Mutating a nanobody against an HTH MarR-type domain protein

The nanobody covers a largely helical surface of its target, an HTH MarR-type domain-containing protein, along with neighbouring loop and strand residues. The patch mixes aliphatic side chains with amides and charged groups.

Target sequence: MNTPLSNTLFELMQNYRVTIREAINAGELGINAMHVRCIHIIANVNNCTANDIVTKTQRDKAQIARLIKDLIGLNLINKQASEHDKRCFILSLTEQGKVLFDKLLASEKKINNQMCKNLNPQQIKDFLDTAQQMIKNMD

Starting nanobody: QVQLQESGGGLVQAGGSLRLSCAVSGITFSDYVMYWYRQAPGKQRELVAIILKSGSTRYADSAKGRFTISRDNTKNTVYLQMDNLKPEDTAVYYCNAGKGTESYWGQGTQVTVSS

Predicted complex (target, then binder):
């Protein structure tokens, strides 16, 4: 059964996802939305491991391993053994990865500004507060 | 000492072509992924093209169909052929060599496209 809430959430997420995908799939770089999500996690998690990405994305290990291999192949991320446990590998952005990440952040900012056009700050805050409560209710 | 030296920039009319070169010394060139970036005044540096060690290429949307990256491992040189140039292509163009955490930049070459 579809409701106005469900239909609106679906359309909003689909439009956002398409717009983000177009922004990140520029020029057939071979970078899709999941690669972007991996880059975001690596940029924001101290001493990031592949398992951190698996946990945060709720994707299987084989999928995450393939995404990591792609990013290493483009030299956008680096993988090196931990000083504390040589069996543990730490992921980090290369300088080229940081340049891409800054471009992606700028692109996301532009998309967010467009999505919030004709909305005042209180409308945005109310939406965020309501959405956060909905997220908590689905835990 | 690692050095990357770009050349081939200049002033060109819209619709014209330029070929950029980047001569590389002080590294084993064939071990590096090579990149072209550009930066217009007041804008963030942006990726234009990538060429992998294998010779496989990748392009930003702004470059696809108009620009071609290539490399000659015997001359330790990466190239950017730029065709059908537009005023929005005006920028300083930089080559970059990457291998893991190693990253080396050239000093850049100015490309100016007049309308």

Structures and outcomes alike are computed: a prediction, not an experiment, settles each comparison. Residues are numbered sequentially along each chain, not by an antibody scheme. In each round a script mutates the baseline, the best design so far, and the variant is compared with it.

1. R58V, in CDR2, is strongly disfavored by the calculation. In the starting design R58 lies against target L29, whereas the variant cannot be placed on the target with confidence. Arginine has a long aliphatic stem, and a short, branched valine may be unable to reach the same leucine.

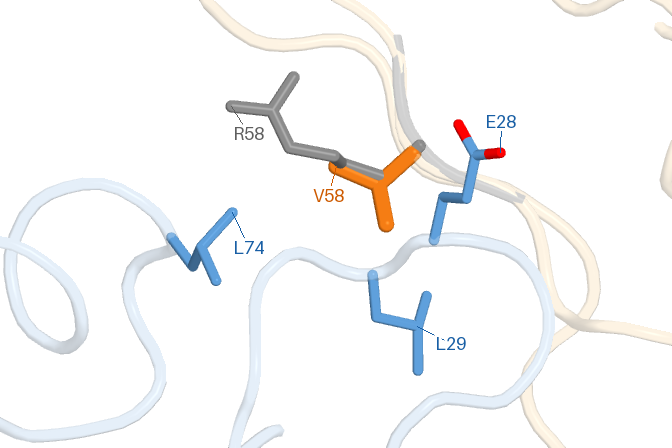
R58V overlaid on the baseline pose near target E28, L29 and L74, with the old side chain gray, the new one orange and target residues blue. In every panel, a dashed line is a polar contact in that particular model; the text counts only contacts that most of the models share.

2. With Y35L/S103I, predicted affinity decreases sharply. Y35 in CDR1 hydrogen bonds to the backbone of target L74 and rests on target Q96, while S103 in CDR3 touches and hydrogen bonds to target E95. Neither new side chain can form a hydrogen bond, and both change shape. No reliable complex emerges, and the two effects cannot be separated.

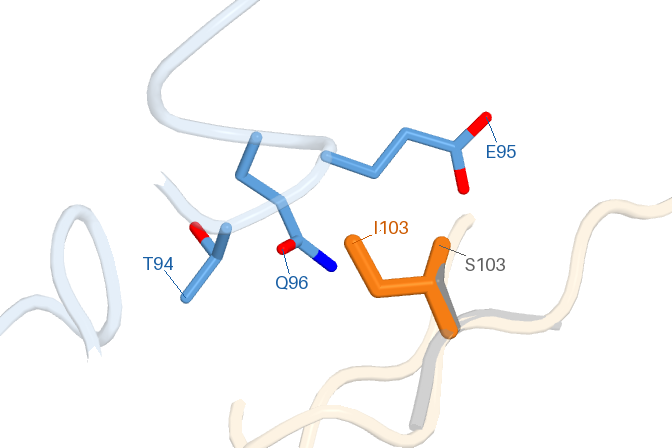
S103I overlaid on the baseline pose, with target T94, E95 and Q96.

3. G100L, in CDR3, brings a large decrease in predicted affinity. The glycine backbone hydrogen bonds to target N75, and with leucine the binding mode becomes uncertain. Glycine fits tight spaces and adopts backbone angles that other residues find costly, and either property could matter for this approach to the target.

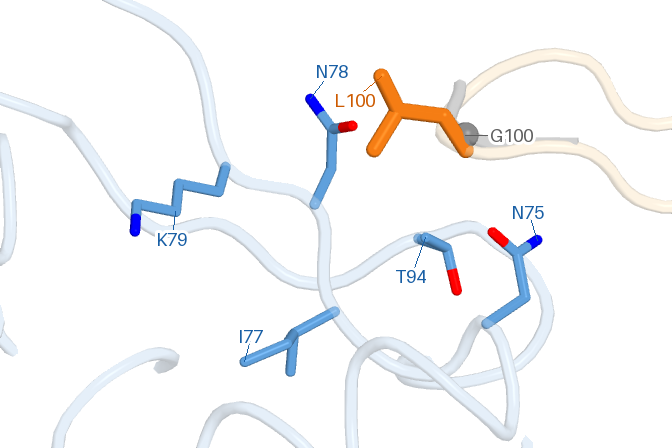
G100L overlaid on the baseline pose, with target N75, I77, N78, K79 and T94.

4. R58Y is heavily disfavored by the calculation. The arginine's contact with target L29 gives way to a model too uncertain to read. Since both a small aliphatic residue and a large aromatic one fare badly, the position may depend on arginine's flexible reach or its charge. The starting design remains the baseline.

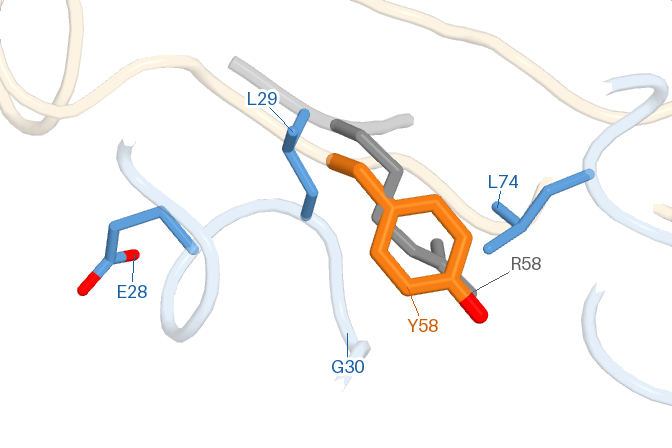
R58Y, with target E28, L29, G30 and L74.

5. F29V, in the nanobody's CDR1, increases predicted affinity. Neither phenylalanine nor valine makes a consistent contact with the target here. Elsewhere, binder D61 gains backbone hydrogen bonds with target N25 and packing against target E28, while binder T101 loses its contact with target N78. The effect appears indirect, perhaps through a change in how CDR1 sits on the nanobody. F29V enters the baseline.

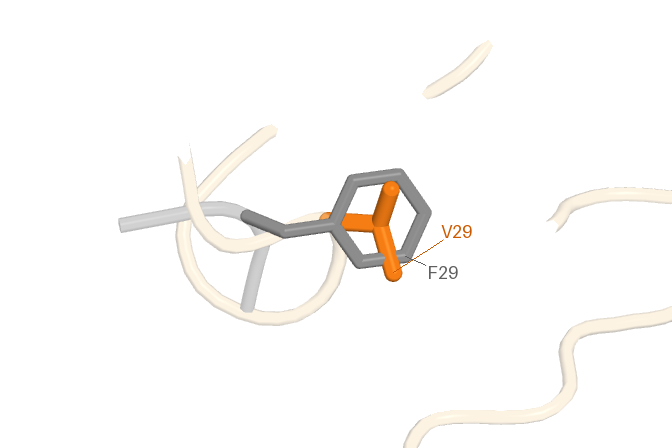
F29V, with no target residue near enough to be drawn.

6. Y35F/S103A is favored by the calculation. The pair removes two hydroxyls, and with them the hydrogen bonds from Y35 to the backbone of target L74 and N75 and from S103 to target E95 and Q96. F35 still rests on target Q96, and A103 on target E95. Binder Q44, R45 and T101 pick up contacts with target K103, V99 and N78, respectively. A buried hydroxyl must give up its water, so those bonds may have offered little net benefit. Set beside round 2, this suggests that keeping the ring, the small size at binder position 103, or both matters more. Both mutations are carried forward, with the credit unassigned.

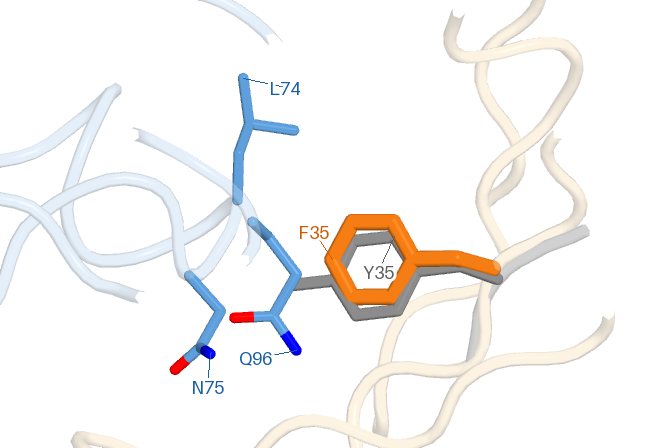
Y35F, with target L74, N75 and Q96.

7. For F35L/L52V/K99H, predicted affinity falls steeply. In the baseline, F35 meets target Q96, L52 meets target L74, and K99 only grazes target N75. The variant has no dependable placement. Losing the ring and shortening the leucine could leave gaps in the packing, although the histidine may also contribute.

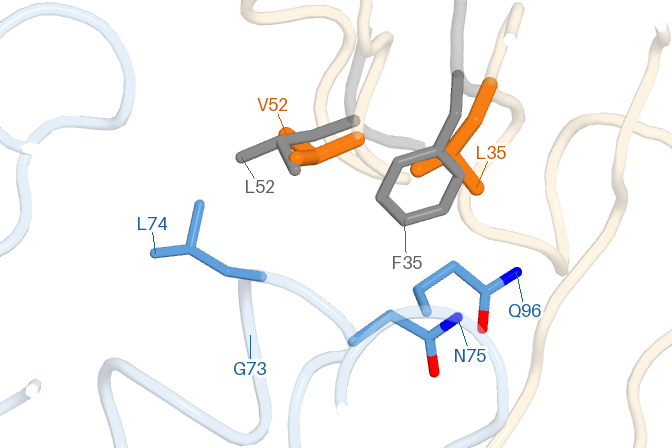
F35L and L52V, with target G73, L74, N75 and Q96.

8. Y59F/N96D/G100L is strongly disfavored by the calculation. All three original residues make hydrogen bonds: Y59 backbone to backbone with target L29, N96 with target Q96, and G100 through its backbone with target N75. The new complex is too uncertain to show their fate. G100L was already damaging alone, so little can be inferred about the other two.

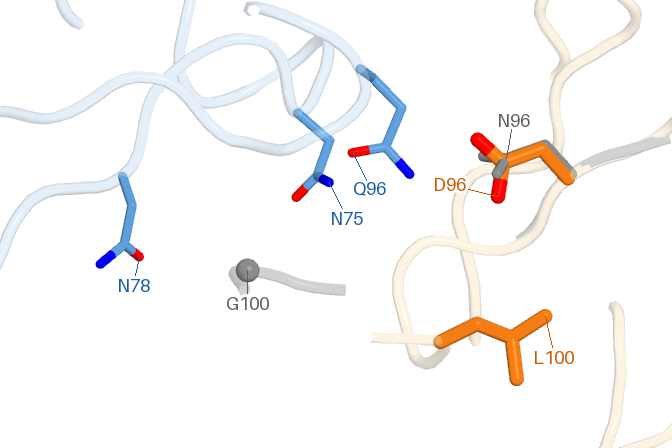
G100L and N96D overlaid on the baseline pose, with target N75, N78 and Q96.

9. F35R/L52M/G100K greatly decreases predicted affinity. The baseline contacts with target Q96, L74 and N75 are replaced by no clear arrangement. Two long, positive side chains arrive where a ring and a glycine sat against the target, so crowding and the cost of burying charge are both plausible causes.

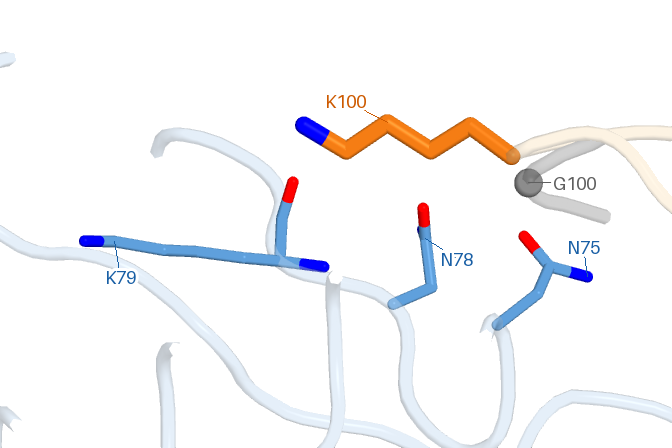
G100K overlaid on the baseline pose, with target N75, N78 and K79.

10. Y59M leaves predicted affinity essentially unchanged. The backbone hydrogen bond with target L29 gives way to faint contact with target E28 and L29, while binder N96 gains packing against target Q96. Neither the tyrosine ring nor that bond seems essential. With no clear gain, the baseline keeps Y59.

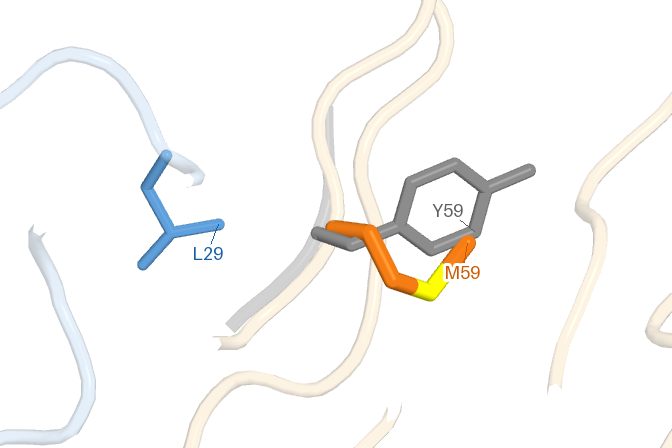
Y59M, with target L29.

11. L52W/Y59N/G98N is disfavored by a wide margin in the calculation. Beforehand, L52 sits against target L74, Y59 bonds to the backbone of target L29, and G98 skims target N75 and Q96. Afterwards the nanobody has no well-defined position. The added bulk of tryptophan, or of asparagine in place of glycine, may obstruct a close fit, but neither is tested alone.

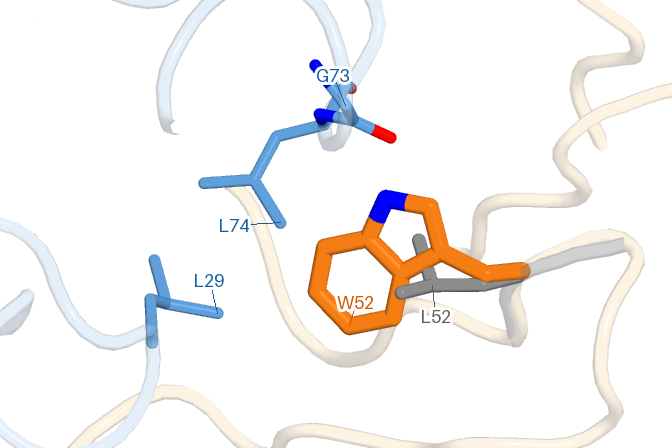
L52W overlaid on the baseline pose, with target L29, G73 and L74.

12. Y59K/G100Y/A103N produces a large drop in predicted affinity. The backbone bonds to target L29 and N75, and the alanine's contact with target E95, cannot be followed into the unreliable new model. Replacing G100 is a likely cause given round 3, though a larger residue beside target E95 or the new lysine could add to it.

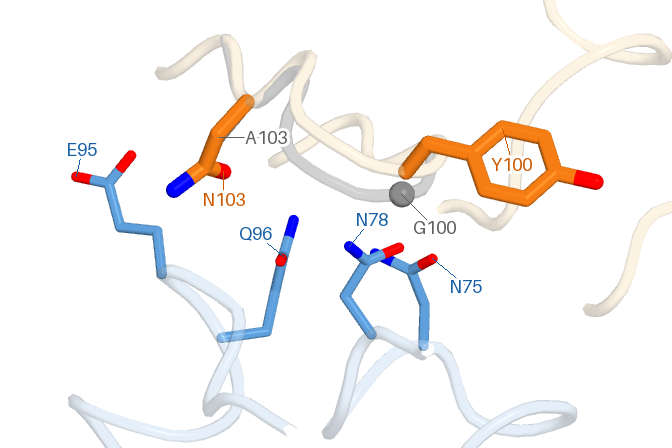
G100Y and A103N overlaid on the baseline pose, with target N75, N78, E95 and Q96.

13. With K99I/G100S, predicted affinity is much lower. Binder K99 only brushes target N75, whereas the G100 backbone hydrogen bonds to it, and the variant yields no convincing complex. Even serine may be too much side chain for this part of the loop, although the isoleucine confounds that reading.

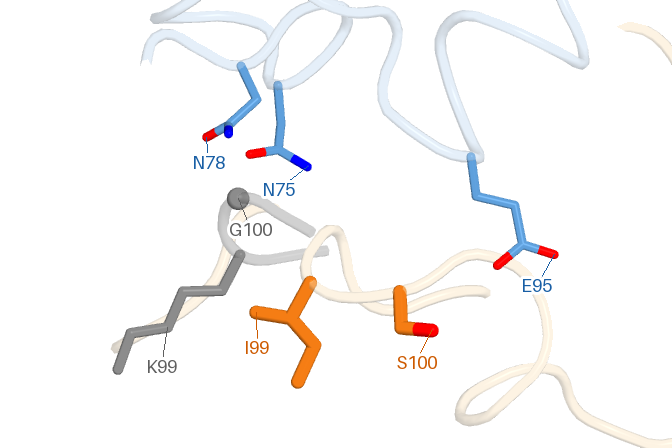
G100S and K99I overlaid on the baseline pose, with target N75, N78 and E95.

14. K99G/G100L is sharply disfavored by the calculation. The pair effectively moves the glycine one place earlier in the stretch facing target N75, and the docking becomes uncertain. Extra flexibility next door apparently cannot make up for leucine at binder position 100.

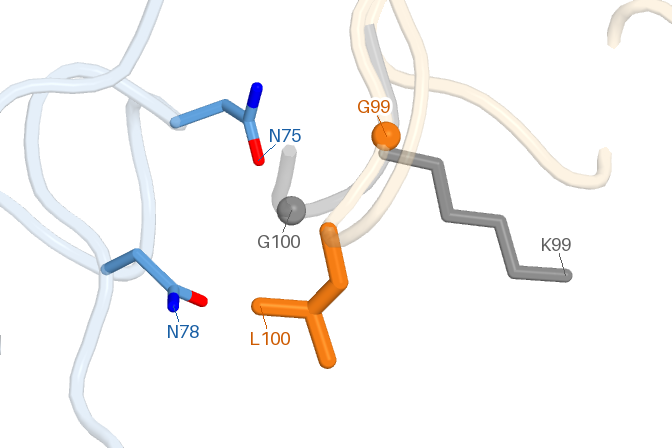
G100L and K99G overlaid on the baseline pose, with target N75 and N78.

15. G100T decreases predicted affinity by a large amount. Where glycine offered its backbone to target N75, threonine gives no trustworthy interface. A polar and a hydrophobic replacement have now each been costly alone, which points to space or backbone geometry more than to polarity.

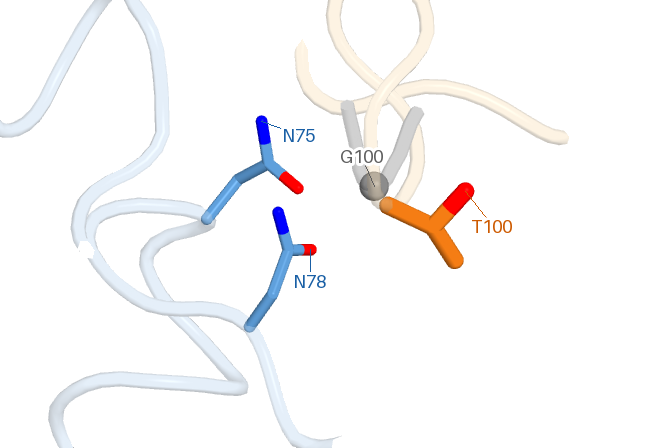
G100T, with target N75 and N78.

16. A97V/K99F/T101V is heavily disfavored by the calculation. In the baseline, A97 and K99 make marginal contact with target Q96 and N75, respectively, and T101 leans on target N78. The variant's placement is unresolved. A bulkier, more hydrophobic CDR3 may suit these three amides poorly, or the loop itself may change shape.

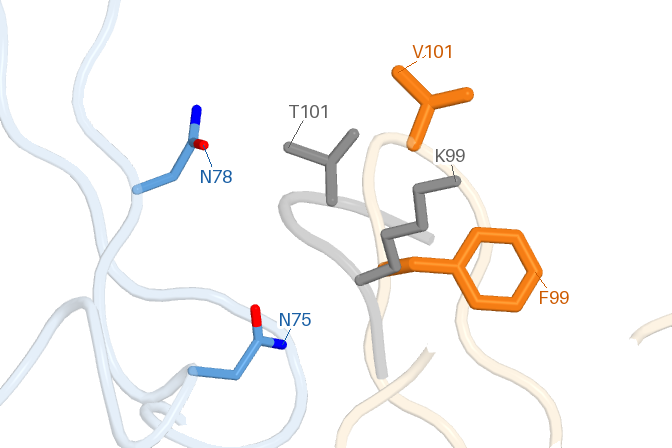
T101V and K99F overlaid on the baseline pose, with target N75 and N78.

17. With K53Q/S54D/T101N, predicted affinity increases. N101 lies against target N78 just as threonine did, and CDR2 positions 53 and 54 have no persistent target contact before or after. The contacts therefore do not explain the gain. CDR2 loses a positive charge and acquires a negative one, which could affect loop conformation or longer-range electrostatics. All three mutations join the baseline.

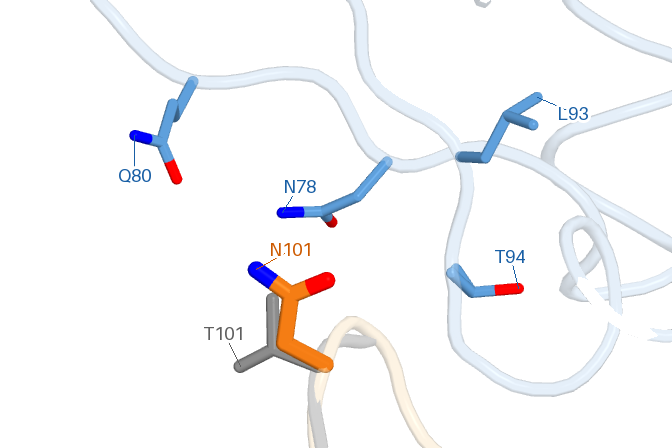
T101N, with target N78, Q80, L93 and T94.

18. N101T, a reversion, is about neutral in the calculation. Either residue contacts target N78, so the preceding gain probably comes from K53Q, S54D or the two together. The baseline retains N101.

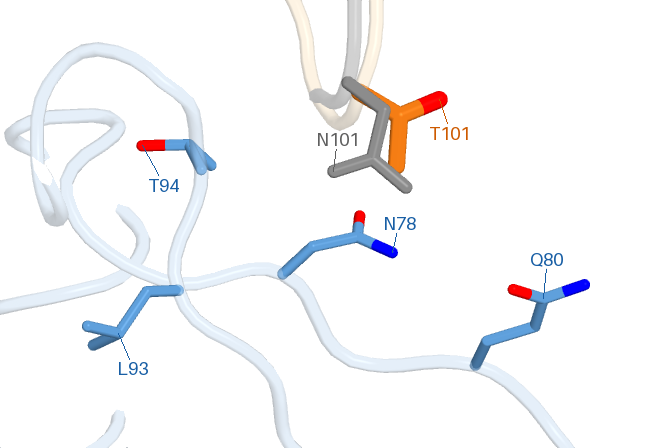
N101T, with target N78, Q80, L93 and T94.

The best design is the one from round 17, carrying F29V/Y35F/K53Q/S54D/T101N/S103A. The calculation favors it strongly over the start, and its predicted interface is moderately confident.

Final nanobody: QVQLQESGGGLVQAGGSLRLSCAVSGITVSDYVMFWYRQAPGKQRELVAIILQDGSTRYADSAKGRFTISRDNTKNTVYLQMDNLKPEDTAVYYCNAGKGNEAYWGQGTQVTVSS

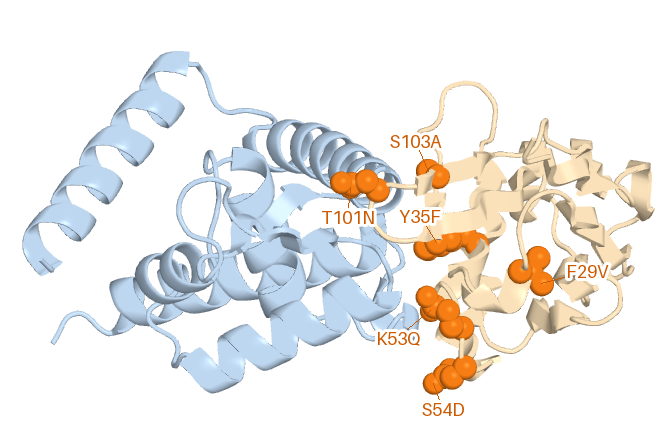
The whole final complex, with the target pale blue, the binder pale orange and side chains that differ from the start shown as orange spheres.

The predictions favor a binder that covers this target's aliphatic residues with both CDR and framework side chains. Binder L47, I50 and R58 gather on target L29, binder L52 covers target L74, and binder Y37, R45 and W105 meet target V99. Polar contacts accompany this packing: binder E46 and K64 form salt bridges with target K103 and E28, binder D61 and S62 hydrogen bond to target N25, and binder N96 and W105 do so to target Q96 and E95. Most of these positions are never mutated, so their roles rest on the modelled structure alone.

The clearest predicted preferences in the binder are glycine at 100, whose backbone bonds to target N75, and arginine over valine or tyrosine at 58. Phenylalanine at 35 and alanine at 103 are favored as a pair, covering target Q96 and E95 without hydroxyls. Binder position 59 accepts tyrosine or methionine, and 101 accepts threonine or asparagine. Away from direct contact, the calculation favors valine at binder position 29 and the K53Q/S54D pair. It argues against every side chain tried at 100 and, less certainly because the mutations come in groups, against removing the ring at 35, replacing L52, enlarging residue 103 or making CDR3 bulkier and more hydrophobic opposite the target's amides.